Engineer: A tryptophan, with its broad aromatic ring, marks the site we are looking at on the bromodomain of the Arabidopsis thaliana transcription factor GTE4. The binder is a nanobody, numbered sequentially rather than by an antibody scheme.

Target: GAGTKVFKNCSALLERLMKHKHGWVFNAPVDVKGLGLLDYYTIIEHPMDLGTIKSALMKNLYKSPREFAEDVRLTFHNAMTYNPEGQDVHLMAVTLLQIFEERWAVI

Starting nanobody: QLQLVESGGGLVQAGGSMRLSCAASGFSIIVAMGWHRQAPGKQRELVAHIGARSTIYDDSVKGRFTISRDNTKNTVYLQMNSLKVEDTAVYYCAANYLTEGSRGLYWGQGTQVTVSS

Computed backbone of the complex, before any changes:
């Protein structure tokens, strides 16, 4: 049905983001302990990543496409919040968010 | 090829100052850098850490040591003032890195700091 088609489009867009040359930065949860990011959880209240979103889509955990979009936006906004302007990860997040919003507008 | 090159260690009198440097090369993304130290017979311990937006210091060095980072050169510094004999240790630079296929903590070879009374 129409709902299933919308979620197939969400999955396709997510796959495009994950396969982008910058996607690898965002495809798994930030490994705060392994990367030694001692301040991460004091700055970022709600962690999110594209891999977690993919798992949630596969498990049918989103009640609506809007919830999916909110998590994608959260992923990239967290990176922009944690990493100041001028840092590589900030710019990577801006780029991927822009791709998301352009493609999301026609879904 | 990943590389951390430490410099600046040596012998200094108690009450003196010393500046350590660590230049990183070959890393795709460095998300944080830091200094650790290991005194004889002790475990390696964090001295100072500099992330994207914050710094963290071990209590024993607060007010005496300052970590700073030059992102244009991928270099971290440790300014050590009011040095004590207890600061004698091998100091290790560490880089928290991220690459397409890997992430982790990369260590330098260490530089000896000896504080004499």
């Amino acid at each position: 049905g129409a709902g299933t088609k919308v979620f197939k489009n969400c999955s396709a867009l997510l796959e495009r983001l994950m396969k982008h040359k910058h996607g690898w930065v965002f495809n798994a949860p930030v490994d705060v302990k392994g990367l030694g990011l001692l301040d991460y959880y004091t700055i970022i209240e709600h962690p999110m990543d594209l891999g977690t979103i993919k798992s949630a889509l596969m498990k049918n955990l989103y009640k609506s496409p809007r919830e999916f979009a909110e998590d994608v936006r959260l992923t990239f906004h967290n990176a922009m919040t944690y990493n100041p302007e001028g840092q590589d990860v900030h710019l990577m997040a801006v780029t991927l968010l822009q791709i998301f919003e352009e493609r999301w507008a026609v879904i | 090829q990943l590389q951390l090159v430490e410099s600046g260690g040596g012998l200094v009198q108690a009450g003196g100052s010393m500046r350590l440097s660590c230049a990183a090369s070959g890393f795709s993304i460095i998300v944080a850098m830091g200094w650790h130290r290991q005194a004889p017979g002790k475990q390696r311990e964090l001295v100072a850490h500099i992330g994207a937006r914050s710094t963290i210091y071990d209590d024993s060095v607060k007010g005496r040591f300052t970590i700073s980072r030059d992102n244009t050169k991928n270099t971290v510094y440790l300014q050590m003032n009011s040095l004590k004999v207890e600061d004698t240790a091998v100091y290790y630079c560490a880089a928290n890195y991220l690459t397409e296929g890997s992430r982790g903590l990369y260590w330098g070879q260490g530089t000896q700091v000896t504080v004499s009374s």

Analyst: Every structure and outcome here is a computational prediction, and none comes from an assay. Each mutant is built on and compared with the best design so far, the incumbent.

Engineer: The start has no reliable pose, so its contacts are unknown. Is N96V+L98W, in CDR3, beneficial, detrimental or neutral?

Analyst: Detrimental, by prediction. The pose stays unresolved, so contacts cannot explain why.

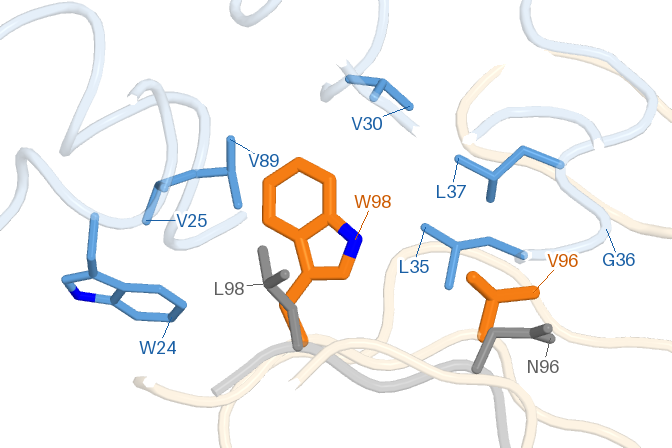
N96V+L98W, with old side chains gray, new ones orange, and target W24, V25, V30, L35, G36, L37 and V89 blue. Dashes in these pictures mark polar contacts in a single prediction; the text counts only contacts that most of the models share.

Engineer: Is binding enhanced by T99S, also in CDR3?

Analyst: No, predicted binding is essentially unaltered. Removing a methyl group leaves the placement uncertain.

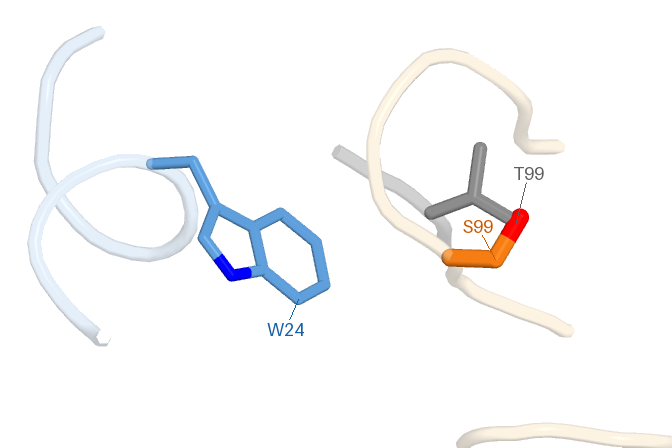
T99S with target W24.

Engineer: Is the CDR2 mutant T55I worse at binding than the incumbent?

Analyst: No, they are predicted to be comparable, and neither docks convincingly. The start stays.

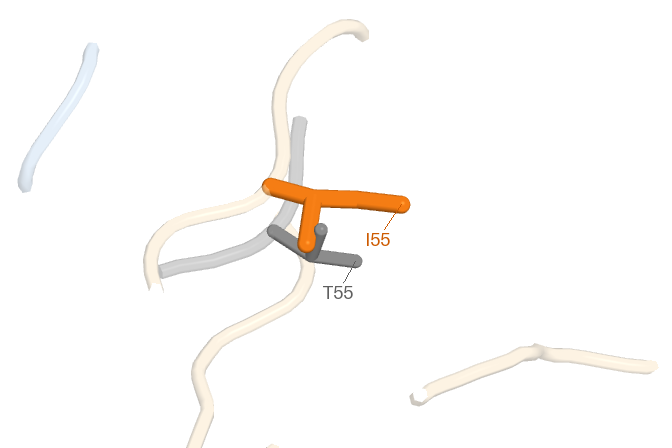
T55I, with no target residue close enough to draw.

Engineer: Would A52F, in CDR2, leave binding unaffected?

Analyst: No, computed binding rises, and this becomes the incumbent. A defined pose appears, with F52 against target loop residues N83, P84 and Q87. The ring probably covers a surface that alanine cannot reach.

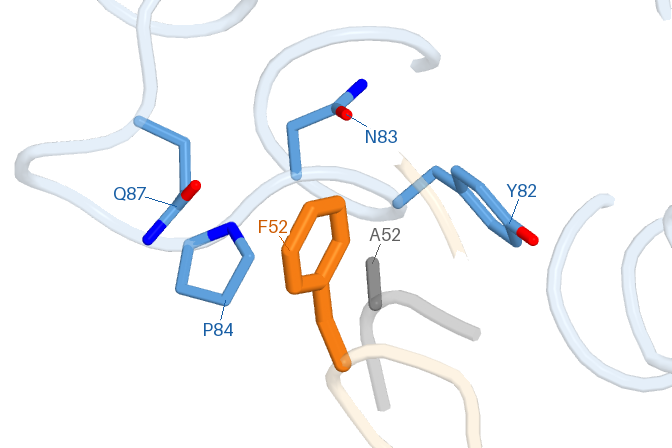
A52F with target Y82, N83, P84 and Q87.

Engineer: L105 in CDR3 grazes target G34. Tell me whether L105T affects binding.

Analyst: It doesn't appear to in the predictions. Threonine only brushes target G34 and L35, so this side chain likely contributes little. Leucine stays.

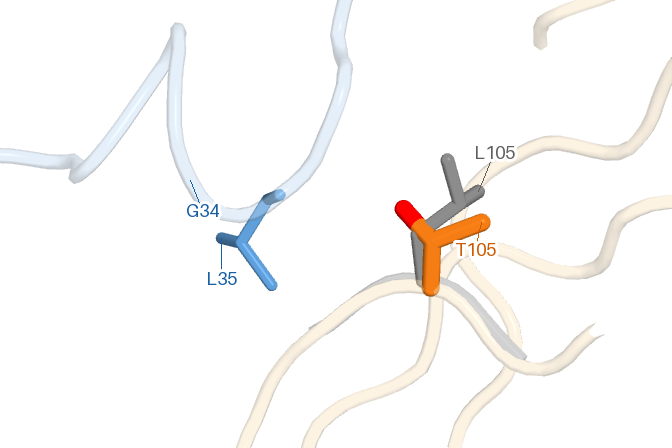
L105T with target G34 and L35.

Engineer: R53 in CDR2 hydrogen-bonds to the target's T81 backbone and rests on its P84. Which label fits R53Y?

Analyst: Neutral, as modelled, so arginine stays. Tyrosine lies against target D39, I43 and Y82 and hydrogen-bonds to the T81 and Y82 backbones, while its own backbone bonds to D39. Other contacts form, but binder R103 leaves target L35. The gains and losses may cancel.

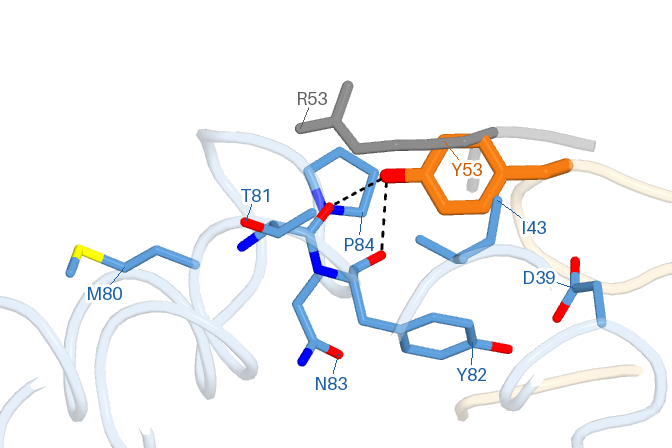
R53Y with target D39, I43, M80, T81, Y82, N83 and P84.

Engineer: Binder F52 covers target N83, P84 and Q87, and G104 in CDR3 skims target G34 and L35. Does F52L+G104Y enhance binding?

Analyst: No, predicted binding is probably diminished. L52 meets target Y82, N83 and P84 but misses Q87, Y104 finds no lasting partner, and binder L98 loses target W24. Either swap could be responsible, and neither is kept.

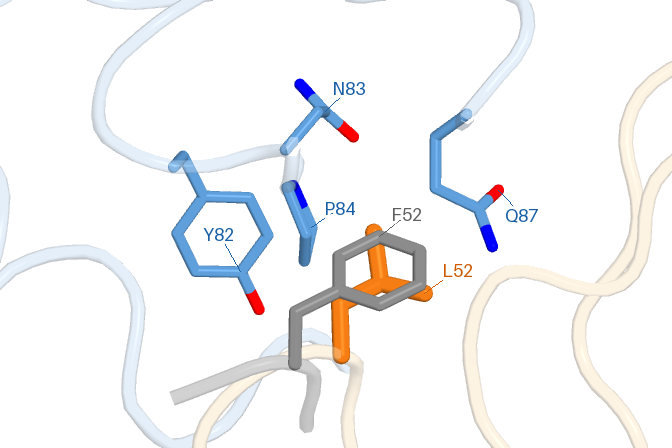
F52L with target Y82, N83, P84 and Q87.

Engineer: E100 in CDR3 leans on target W24. Is E100Y worse than the incumbent?

Analyst: Yes, it is predicted to be worse, and the pose becomes uncertain. An aromatic ring might seem a natural partner for tryptophan, but it may not fit here.

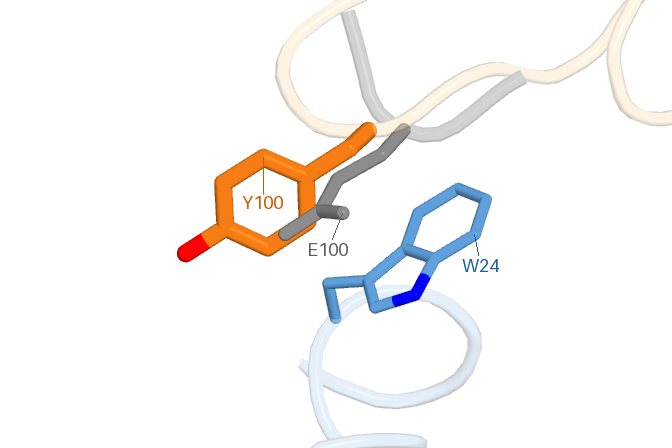
E100Y with target W24.

Engineer: Would E100G, removing the side chain that meets target W24, leave binding unaffected?

Analyst: No, computed binding drops sharply, with no dependable pose. Glycine probably both gives up the packing and loosens the loop.

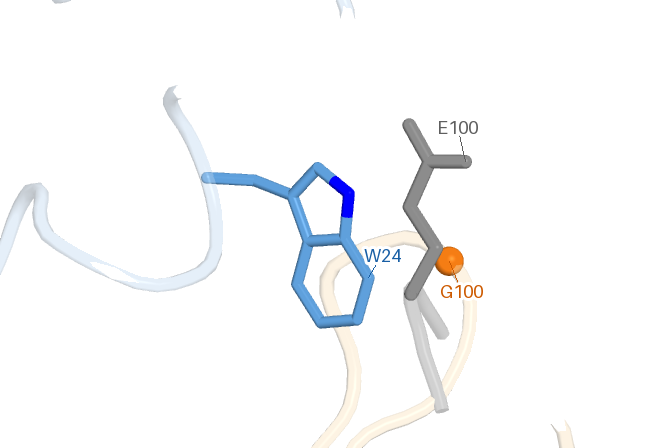
E100G with target W24.

Engineer: S54 in CDR2 touches and hydrogen-bonds to target D39. Does S54M affect binding?

Analyst: It seems to: predicted binding improves, and the swap joins A52F in the incumbent. Methionine lies along target L38 and D39. Its longer, nonpolar side chain may bury enough surface to outweigh the lost hydrogen bond.

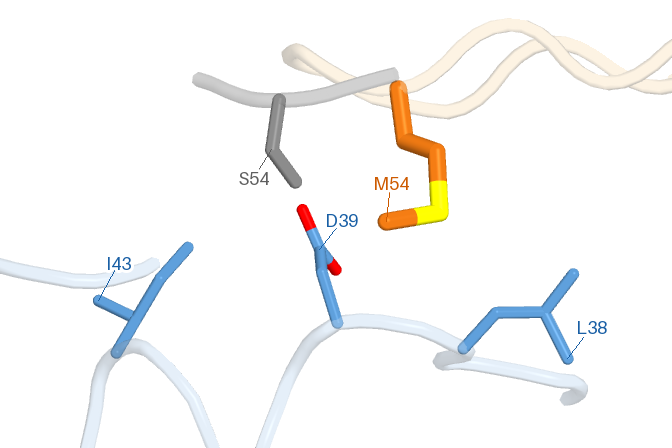
S54M with target L38, D39 and I43.

Engineer: Binder N96 now sits against target L35 and hydrogen-bonds to its backbone. Choose a label for N96V alone.

Analyst: Detrimental, by prediction. Valine contacts target L35 and L37, and the pose shifts: binder I29 trades target V89 for D88, and binder F52 loses a contact with target Y82. The branched side chain may be awkward here, besides being unable to hydrogen-bond.

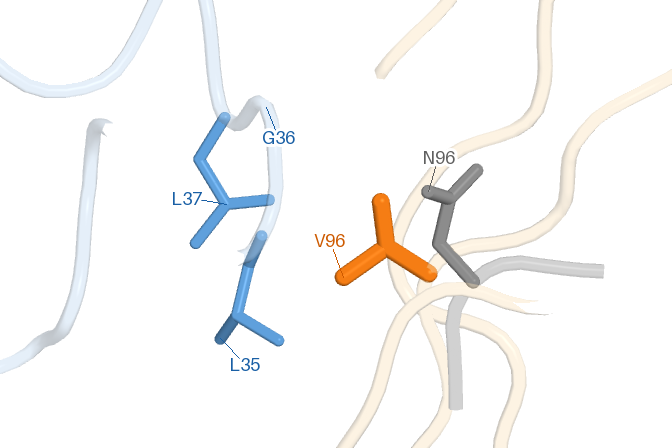
N96V with target L35, G36 and L37.

Engineer: In this incumbent, F52 spans target Y82, N83, P84 and Q87. Is binding enhanced by the reversal F52A?

Analyst: No, it is predicted to be greatly diminished, and the pose is no longer defined. Even with M54, the binder apparently needs the ring as an anchor.

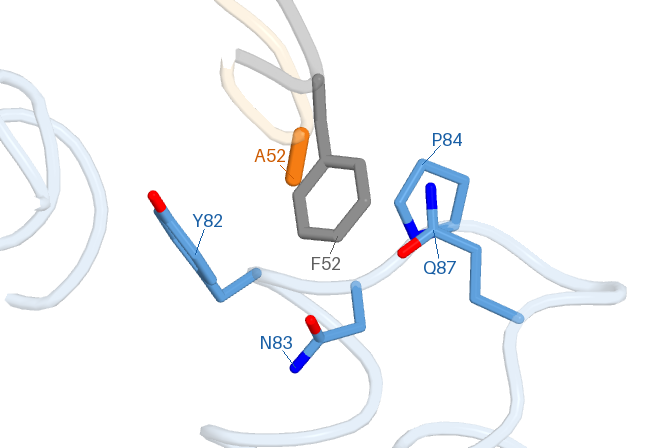
F52A with target Y82, N83, P84 and Q87.

Engineer: I29 in CDR1 touches target W24 and V89. Binder R53 meets target I43 and bonds to the T81 and Y82 backbones. Is I29W+R53S worse?

Analyst: Yes, far worse in the predictions, with no trustworthy placement. Tryptophan may crowd its patch, or serine may fall short of the target backbone. This mutant cannot separate the two.

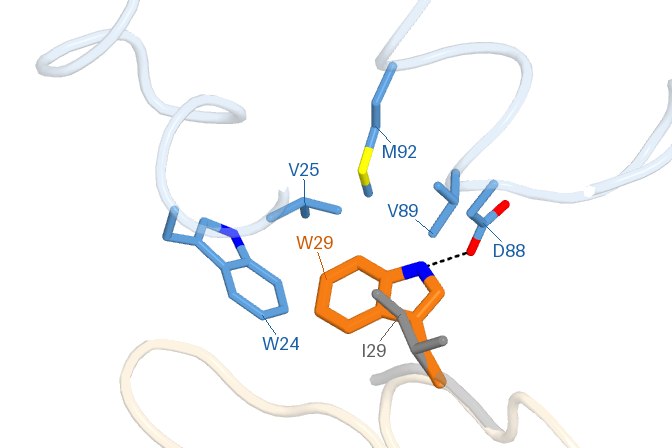
I29W with target W24, V25, D88, V89 and M92.

Engineer: Binder N96 bonds to the backbone of target L35, and binder E100 rests on target W24. Would N96G+E100P leave binding unaffected?

Analyst: No, predicted binding rises greatly, and both swaps enter the incumbent. G96 hardly reaches target L35, while P100 sits against target W24. Binder I29, L46 and H49 gain target D88, L38 and L37, respectively. Binder F52 and R53 lose their links to target Y82, and binder M54 leaves target L38. Proline may stiffen CDR3 against the tryptophan while glycine makes room for closer seating, but neither can be credited alone.

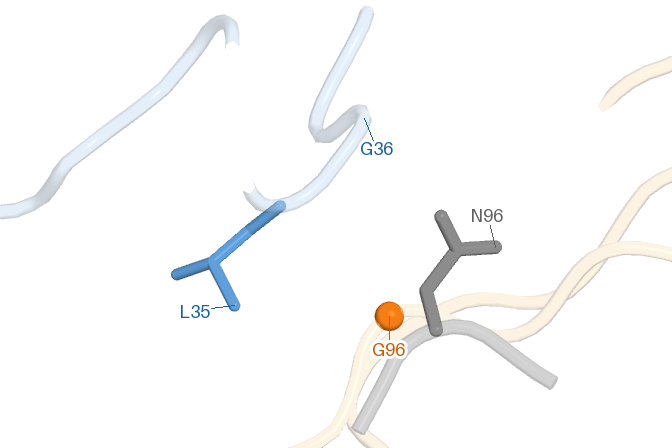
N96G with target L35 and G36.

Engineer: In CDR3, R103 hydrogen-bonds to the backbone of target W24, and G104 lightly touches target G34 and L35. Tell me whether R103M+G104L affects binding.

Analyst: It seems to: modelled binding weakens greatly. M103 contacts target V30, D31 and L35 without that bond, and L104 still only skims the target. Binder I29 also loses target W24 and V89. The lost bond or the bulk replacing glycine could be the cause.

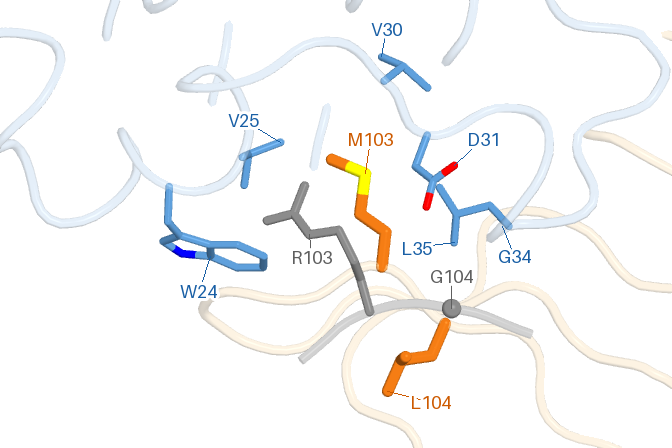
R103M+G104L with target W24, V25, V30, D31, G34 and L35.

Engineer: Take that same glycine, beside target G34 and L35. Is G104Y alone beneficial, detrimental or neutral?

Analyst: Strongly detrimental, as computed, and no clear pose remains. Since glycine makes so little contact, its value probably lies in its small size or the backbone shapes it allows.

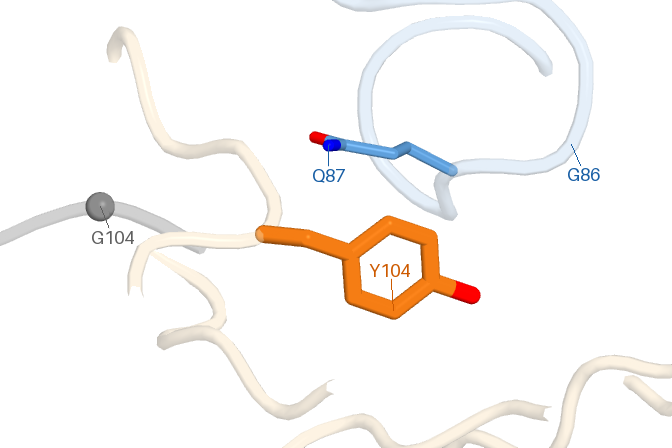
G104Y, with the old binder laid onto the new pose, and target G86 and Q87.

Engineer: Which design ranks highest overall?

Analyst: The one carrying A52F+S54M+N96G+E100P. It has a confidently modelled interface and is predicted to bind far better than the start.

Its sequence: QLQLVESGGGLVQAGGSMRLSCAASGFSIIVAMGWHRQAPGKQRELVAHIGFRMTIYDDSVKGRFTISRDNTKNTVYLQMNSLKVEDTAVYYCAAGYLTPGSRGLYWGQGTQVTVSS

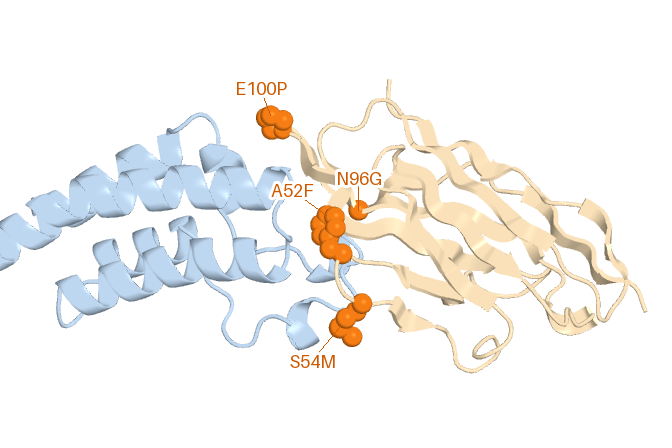
The whole final complex, with the target pale blue, the binder pale orange, and side chains that differ from the start as orange spheres.

Engineer: What does this target want from a binder?

Analyst: The predictions favor well-fitted, mostly nonpolar packing, supported by hydrogen bonds to the target's backbone. In CDR2, that means phenylalanine at 52 against target N83, P84 and Q87, and methionine at 54 along target D39, T42 and I43. Binder position 53 accepts arginine or tyrosine, both able to bond to the backbone of target T81.

Around target W24, they favor binder I29, L98 and P100, the proline paired with glycine at 96, plus R103 bonding to the tryptophan's backbone. Binder V31, L46, H49 and I56 cover the target's L37 to D39 stretch, though no mutant tests them. Binder position 105 bonds to target G34 through its backbone, which may explain why it tolerates threonine.

On the binder, the predictions argue against alanine at 52, valine at 96, tyrosine or glycine at 100, and bulk at 104, as well as the pairs I29W+R53S and R103M+G104L. They favor larger side chains where there is target surface to cover, as at 52 and 54, and glycine where CDR3 seems to need room.